# Fitting a nanobody to a fibronectin type-III domain of PTP beta

The surface this nanobody covered was mostly beta strand, with exposed leucines, a histidine, a lysine and backbone groups available for hydrogen bonding. It belongs to a fibronectin type-III domain of human receptor-type tyrosine-protein phosphatase beta.

Target: PLAVLQLRVKHANETSLSIMWQTPVAEWEKYIISLADRDLLLIHKSLSKDAKEFTFTDLVPGRKYMATVTSISGDLKNSSSVKGRT

Starting nanobody: EVQLVESGGGLVQPGGSLRLSCAASDYTFSLFIMGWYRQAPGKGREFVAAIDDDGIPSYADSVKGRFTISRDNSKNTVYLQMNSLRAEDTAVYYCAANRGRSSGKFYWGQGTQVTVSS

All structures and outcomes here were computed, and none was measured in an experiment. Residues are numbered sequentially along each chain, without an antibody numbering scheme. Each candidate was made from the incumbent, the best design up to that point, and compared with it.

## Candidate 1

Arg101Pro with Lys105Arg, both in CDR3, gave a better predicted binder and became the incumbent. Arg101 had sat near the target's Lys45, positive beside positive, whereas proline packed against that lysine. Position 105 only grazed the target's Asp58 either way. Relief of repulsion is a plausible explanation, though the edits were not tested separately.

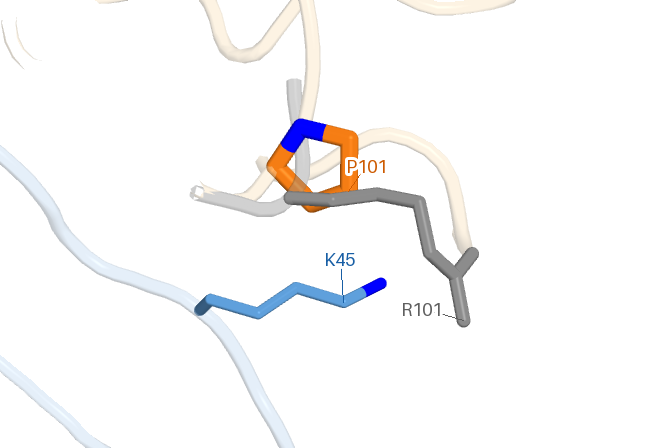
Arg101Pro beside the target's Lys45, with the old side chain in gray, the new one in orange and target residues in blue. Each close-up shows one of several predicted models, with close polar atoms joined by dashes; only those that persist from model to model count as bonds in the text.

## Candidate 2

Asp52Glu with Phe106Trp made a far poorer predicted binder. Asp52, in CDR2, had packed on the target's Lys45 and hydrogen-bonded to its Ser46, while Phe106, in CDR3, had rested on its Leu42. Both replacements were larger, but the model could not place this candidate reliably, leaving the cause open.

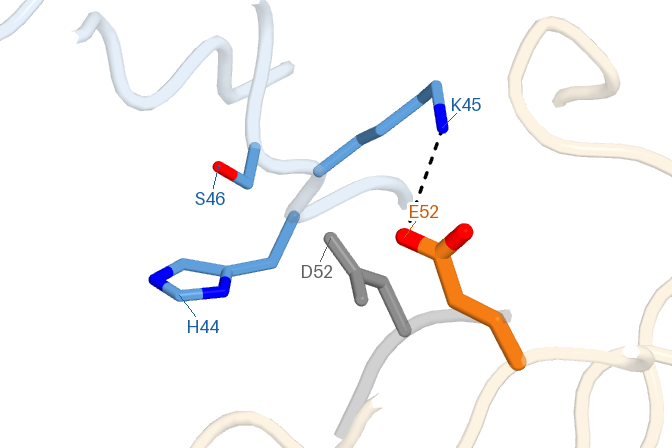
Asp52Glu with the target's His44, Lys45 and Ser46.

## Candidate 3

Gly104Ala, in CDR3, produced a better predicted binder and was kept. Alanine preserved glycine's backbone hydrogen bond to the target's Thr57 and added packing on its Leu42. A methyl group against a hydrophobic neighbor apparently outweighed the loss of a salt bridge between the binder's Asp54 and the target's Lys45.

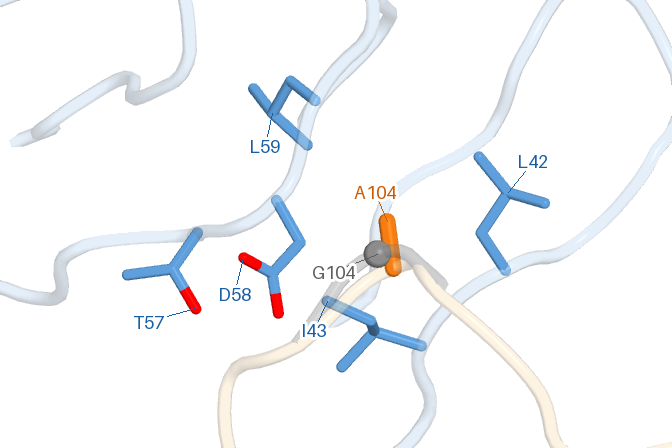
Gly104Ala with the target's Leu42, Ile43, Thr57, Asp58 and Leu59.

## Candidate 4

Ile33Thr in CDR1 and Ile56Ser in CDR2 yielded a better predicted binder, the next incumbent. Both isoleucines had merely brushed the target. Thr33 now hydrogen-bonded to the backbone of the target's His44, and Ser56 to its Lys30, Ser46 and His44. The binder's Asp54 also traded a hydrogen bond to Ser46 for a salt bridge with Lys30. Small hydroxyl side chains seemed to suit this polar patch, although the credit belongs to the pair.

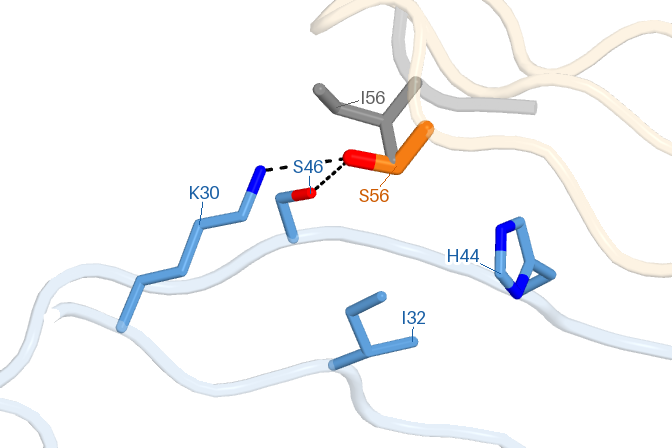
Ile56Ser with the target's Lys30, Ile32, His44 and Ser46.

## Candidate 5

With Ser58Ala in CDR2 and Arg99Ala in CDR3, the candidate was a much poorer predicted binder. Ala58 packed on the target's His44 as serine had, and position 99 had no steady contact before or after. Yet the pose shifted, and the binder's Thr33 and Asp52 lost their hydrogen bonds to the target backbone. Contacts at the edited positions did not explain the move.

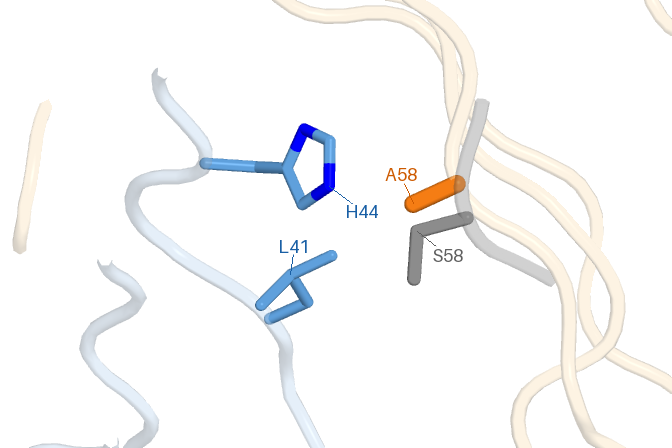
Ser58Ala with the target's Leu41 and His44.

## Candidate 6

Asn98Tyr alone, in CDR3, made a far poorer predicted binder. Asparagine had hydrogen-bonded to the backbone of the target's Leu42, and with tyrosine no trustworthy binding pose emerged. The ring probably could neither fit the space nor replace the amide's bond.

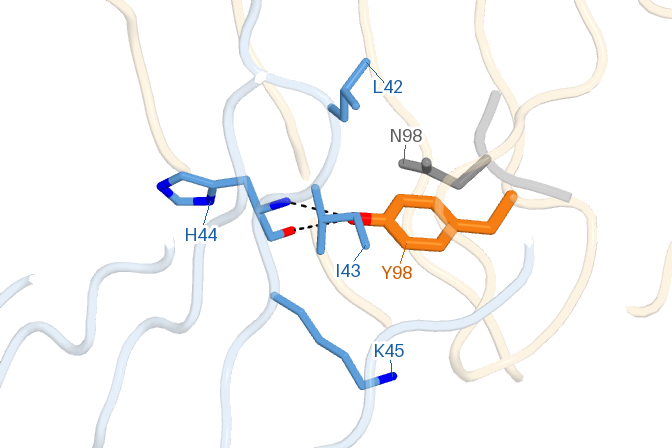
Asn98Tyr with the target's Leu42, Ile43, His44 and Lys45.

## Candidate 7

Ala50Asn in CDR2 and Phe106Met gave a poorer predicted binder. Met106 still packed on the target's Leu42. Asn50, unlike the barely engaged alanine, hydrogen-bonded to the backbone of the target's His44, but the binder's Thr33 lost its bond there. The binder's Asp52 also exchanged packing for a salt bridge with the target's Lys45. The new contacts may simply have displaced useful ones.

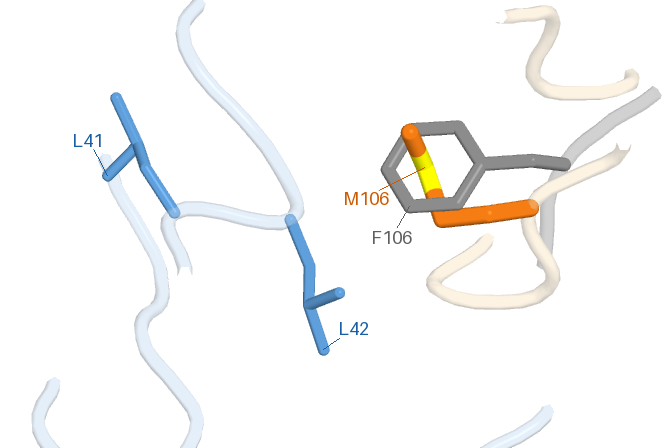
Phe106Met with the target's Leu41 and Leu42.

## Candidate 8

Ile51Tyr and Pro57Asp, both in CDR2, led to a much poorer predicted binder. Position 51 stayed off the target, and position 57 lost a faint contact with its His44. Elsewhere, the binder's Ser56 lost its backbone bond to His44, and Pro101 stopped packing on the target's Lys45. The harm looked indirect, perhaps through a change in loop shape.

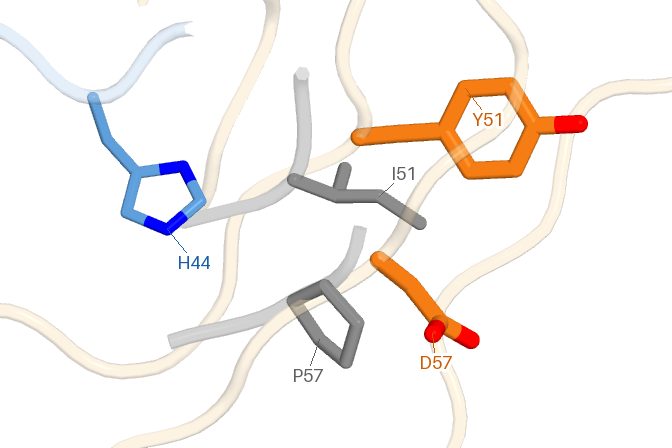
Pro57Asp and Ile51Tyr with the target's His44.

## Candidate 9

Combining Thr33Leu, Ala104Gly and Arg105Lys made a far poorer predicted binder. Leu33 packed along the target's Leu41 to His44 but gave up threonine's hydrogen bond. Positions 104 and 105 lost their hold on the target, including its Thr57 and Asp58, and the binder's Asp52 let go of the target's Ser46. Added hydrophobic contact evidently did not cover losses in both CDR2 and CDR3.

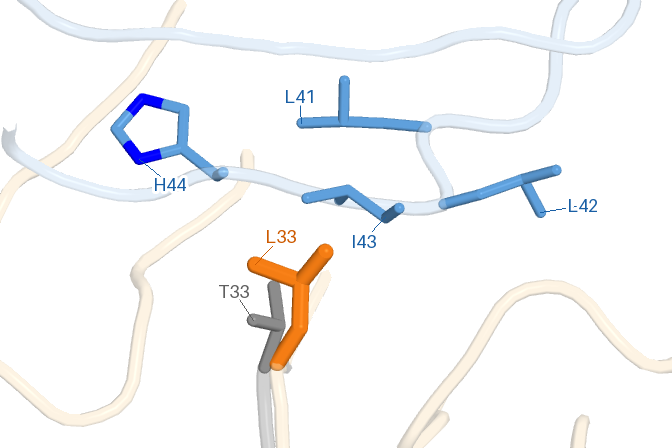
Thr33Leu with the target's Leu41, Leu42, Ile43 and His44, the old binder laid onto the new pose.

## Candidate 10

Asp52Asn, together with Ala104Gly and Arg105Lys, was a much poorer predicted binder. The edits removed a negative charge beside the target's Lys45, a methyl against its Leu42 and Ile43, and the arginine resting on its Asp58. The modelled complex was too uncertain to show which mattered.

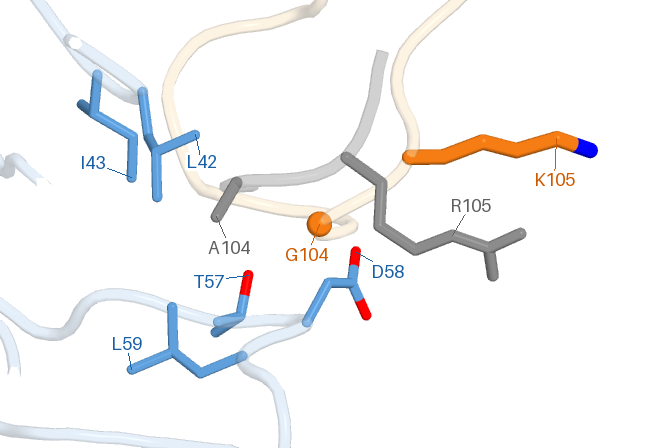
Ala104Gly and Arg105Lys with the target's Leu42, Ile43, Thr57, Asp58 and Leu59, the variant laid onto the earlier design's pose.

## Candidate 11

Ala104Tyr resulted in a far poorer predicted binder. Alanine had nestled against the target's Leu42 and Ile43 while its backbone bonded to the target's Thr57. The tyrosine version found no dependable placement, suggesting too little room for a ring.

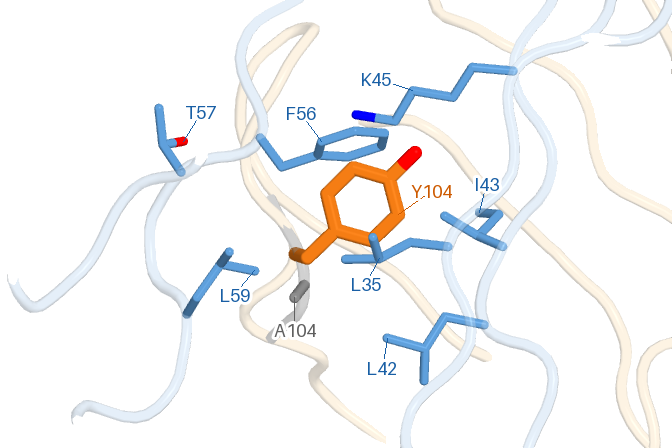
Ala104Tyr with the target's Leu35, Leu42, Ile43, Lys45, Phe56, Thr57 and Leu59.

## Candidate 12

Ala104Gly by itself made a much poorer predicted binder. It removed the methyl that packed on the target's Leu42 and Ile43, and the pose became uncertain. Earlier designs had docked with glycine, so the incumbent may have come to rely on alanine's packing or stiffer backbone. This edit alone could account for the outcomes of candidates 9 and 10.

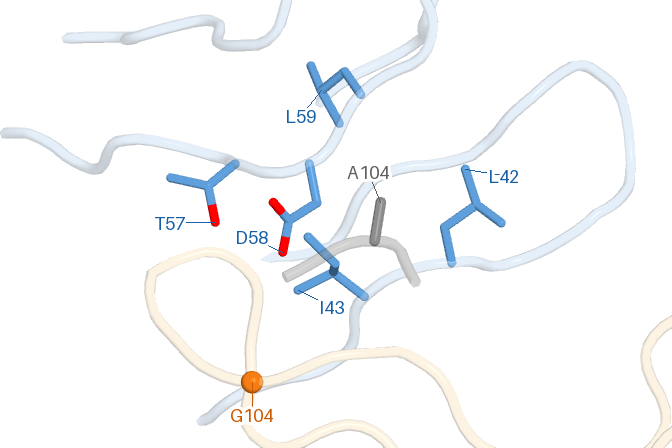
Ala104Gly with the target's Leu42, Ile43, Thr57, Asp58 and Leu59, the variant laid onto the earlier design's pose.

## Candidate 13

Asp52Glu paired with Ser56Lys was a far poorer predicted binder. Glutamate kept the hydrogen bonds to the target's Ser46, but Lys56 lost serine's bonds and put a positive charge beside the target's Lys30. The binder's Asp53 and Asp54 also lost their salt bridges. Repulsion probably contributed, though the longer glutamate may have disturbed the loop too.

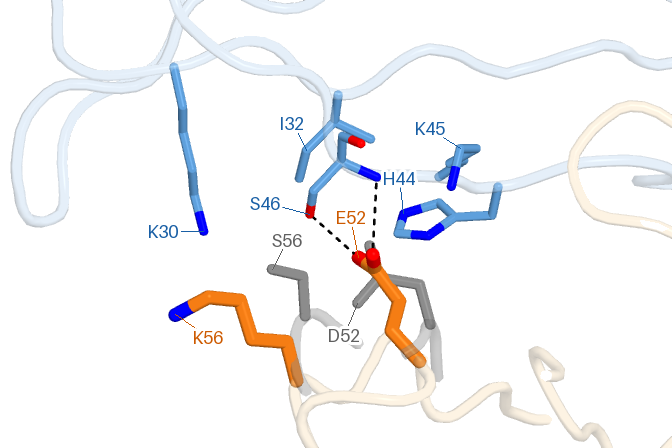
Asp52Glu and Ser56Lys with the target's Lys30, Ile32, His44, Lys45 and Ser46.

## Candidate 14

Phe32Arg in CDR1, with Pro57Thr and Ser58Ala, gave a better predicted binder that took over as incumbent. Position 32 remained off the target, position 57 still skimmed its His44, and position 58 still packed on that histidine. These unchanged contacts did not explain the gain. Since Ser58Ala was tolerated here, Arg99Ala became the likelier cause of the drop in candidate 5.

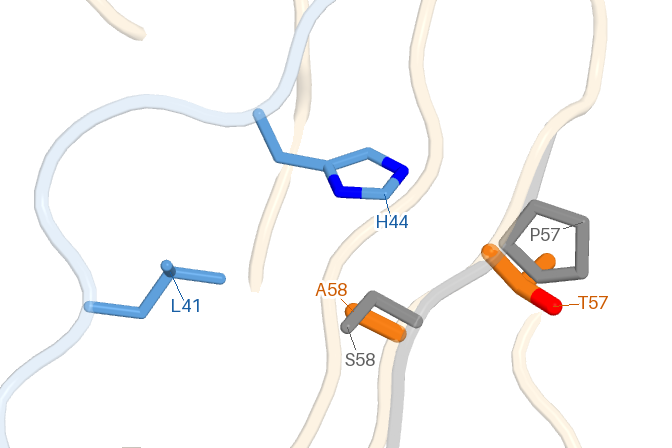
Ser58Ala and Pro57Thr with the target's Leu41 and His44.

## Candidate 15

Asn98Gly made a poorer predicted binder. The hydrogen bond to the backbone of the target's Leu42 vanished, and glycine offered no steady contact in return. Taken with the tyrosine result, this suggested that the site favors a compact side chain able to bond to the strand.

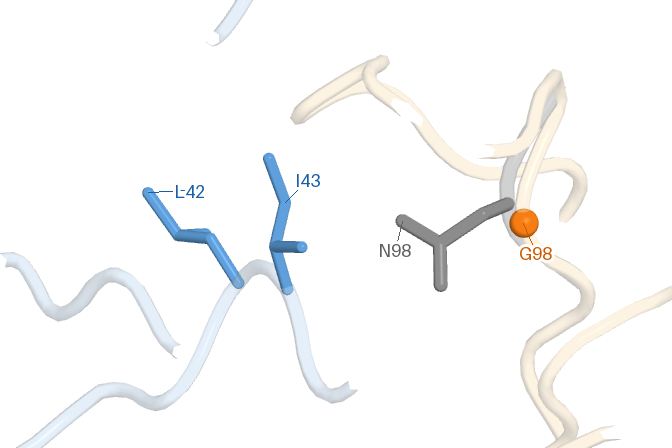
Asn98Gly with the target's Leu42 and Ile43.

## Candidate 16

Ser102Arg and Ser103Tyr, in CDR3, produced a poorer predicted binder. Arg102 kept the backbone bonds to the target's Thr57 and reached the backbone of its Thr55, but lost serine's side-chain bond to Thr57. Tyr103 packed on the target's Asp58 without serine's hydrogen bond. Those short polar links were apparently worth more than the gains, which included a salt bridge from the binder's Arg105 to Asp58.

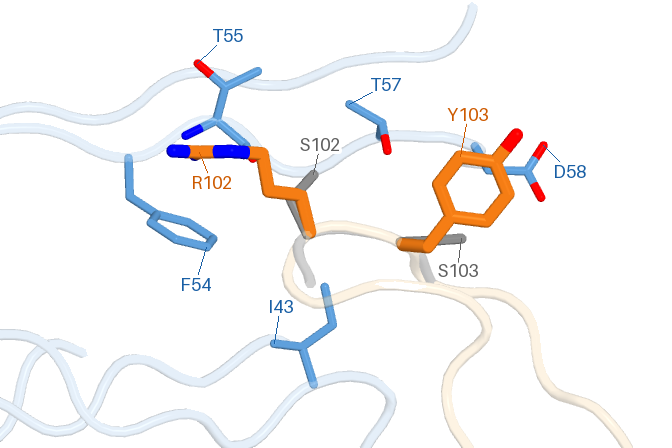
Ser102Arg and Ser103Tyr with the target's Ile43, Phe54, Thr55, Thr57 and Asp58.

## Candidate 17

Asp52His with Phe106Leu was a much poorer predicted binder. His52 contacted the target's Ile32 and His44, abandoning Lys45 and Ser46, while Leu106 lost phenylalanine's contact with the target's Leu42. The binder's Asp53 lost its salt bridge as well. Either edit could have loosened the interface.

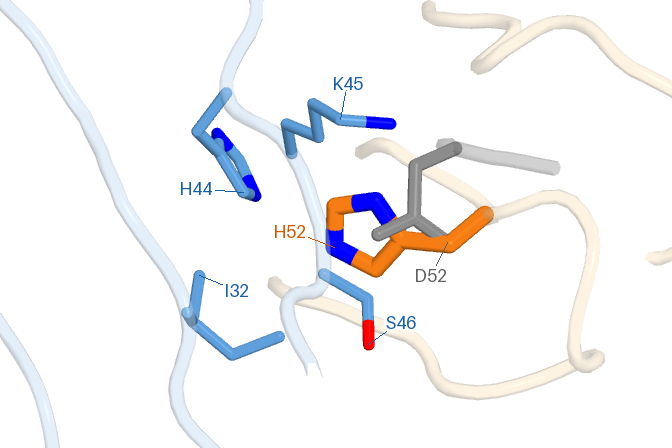
Asp52His with the target's Ile32, His44, Lys45 and Ser46.

## Candidate 18

Asp52Glu with Asp53Trp gave a far poorer predicted binder. The aspartates had hydrogen-bonded to the target's Ser46 and formed a salt bridge with its Lys45, respectively. No reliable pose was found, so trading an acid for a bulky ring beside that lysine is only a likely contributor.

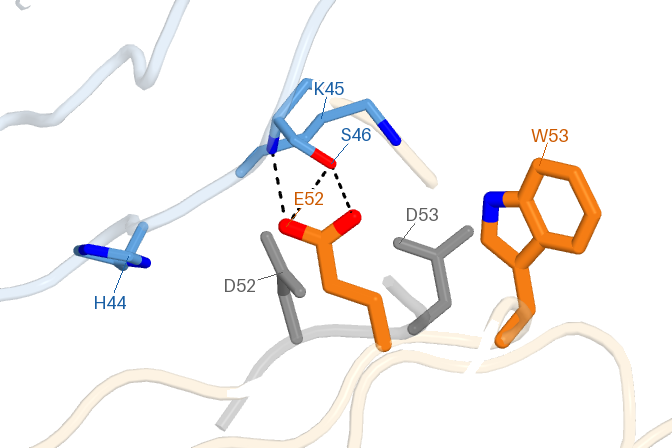
Asp52Glu and Asp53Trp with the target's His44, Lys45 and Ser46.

## What this target wants

Candidate 14 was the best design overall, a far better predicted binder than the start, with a confidently modelled interface. It carried Phe32Arg, Ile33Thr, Ile56Ser, Pro57Thr, Ser58Ala, Arg101Pro, Gly104Ala and Lys105Arg.

Final nanobody: EVQLVESGGGLVQPGGSLRLSCAASDYTFSLRTMGWYRQAPGKGREFVAAIDDDGSTAYADSVKGRFTISRDNSKNTVYLQMNSLRAEDTAVYYCAANRGPSSARFYWGQGTQVTVSS

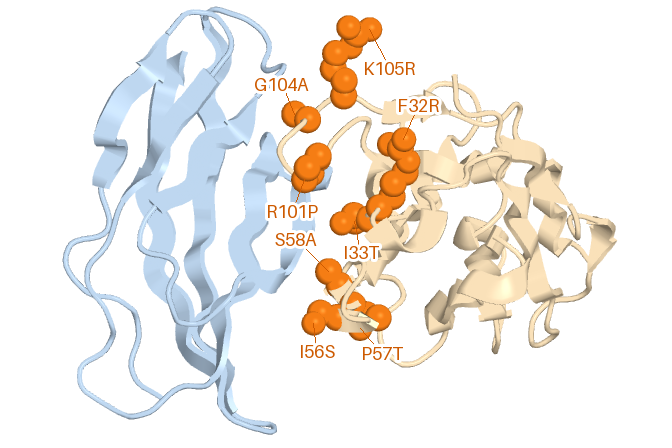
The whole final complex, with the target in pale blue, the binder in pale orange and side chains that differ from the start as orange spheres.

Around the target's Lys30 and His44 to Ser46, the predictions favor short polar and acidic side chains: the binder's Thr33, Ser56 and aspartates 52 to 54, with neutral Pro101 against Lys45. Every candidate that replaced Asp52 fared much worse, though each carried other edits too.

The target's Leu40 to Ile43 were covered by the binder's Phe106 and the unedited framework residues Tyr37 and Phe47. The clearest predicted preferences lay here: Asn98 to bond with the strand's backbone, and alanine at binder position 104, where glycine seemed too small and tyrosine too large. At the target's Thr57 and Asp58, the predictions favor the hydrogen-bonding serines at binder positions 102 and 103.

They argue against positive charges beside the target's lysines, bulky replacements for short hydrogen-bonding side chains, and assuming that a residue is free to change because it does not touch the target.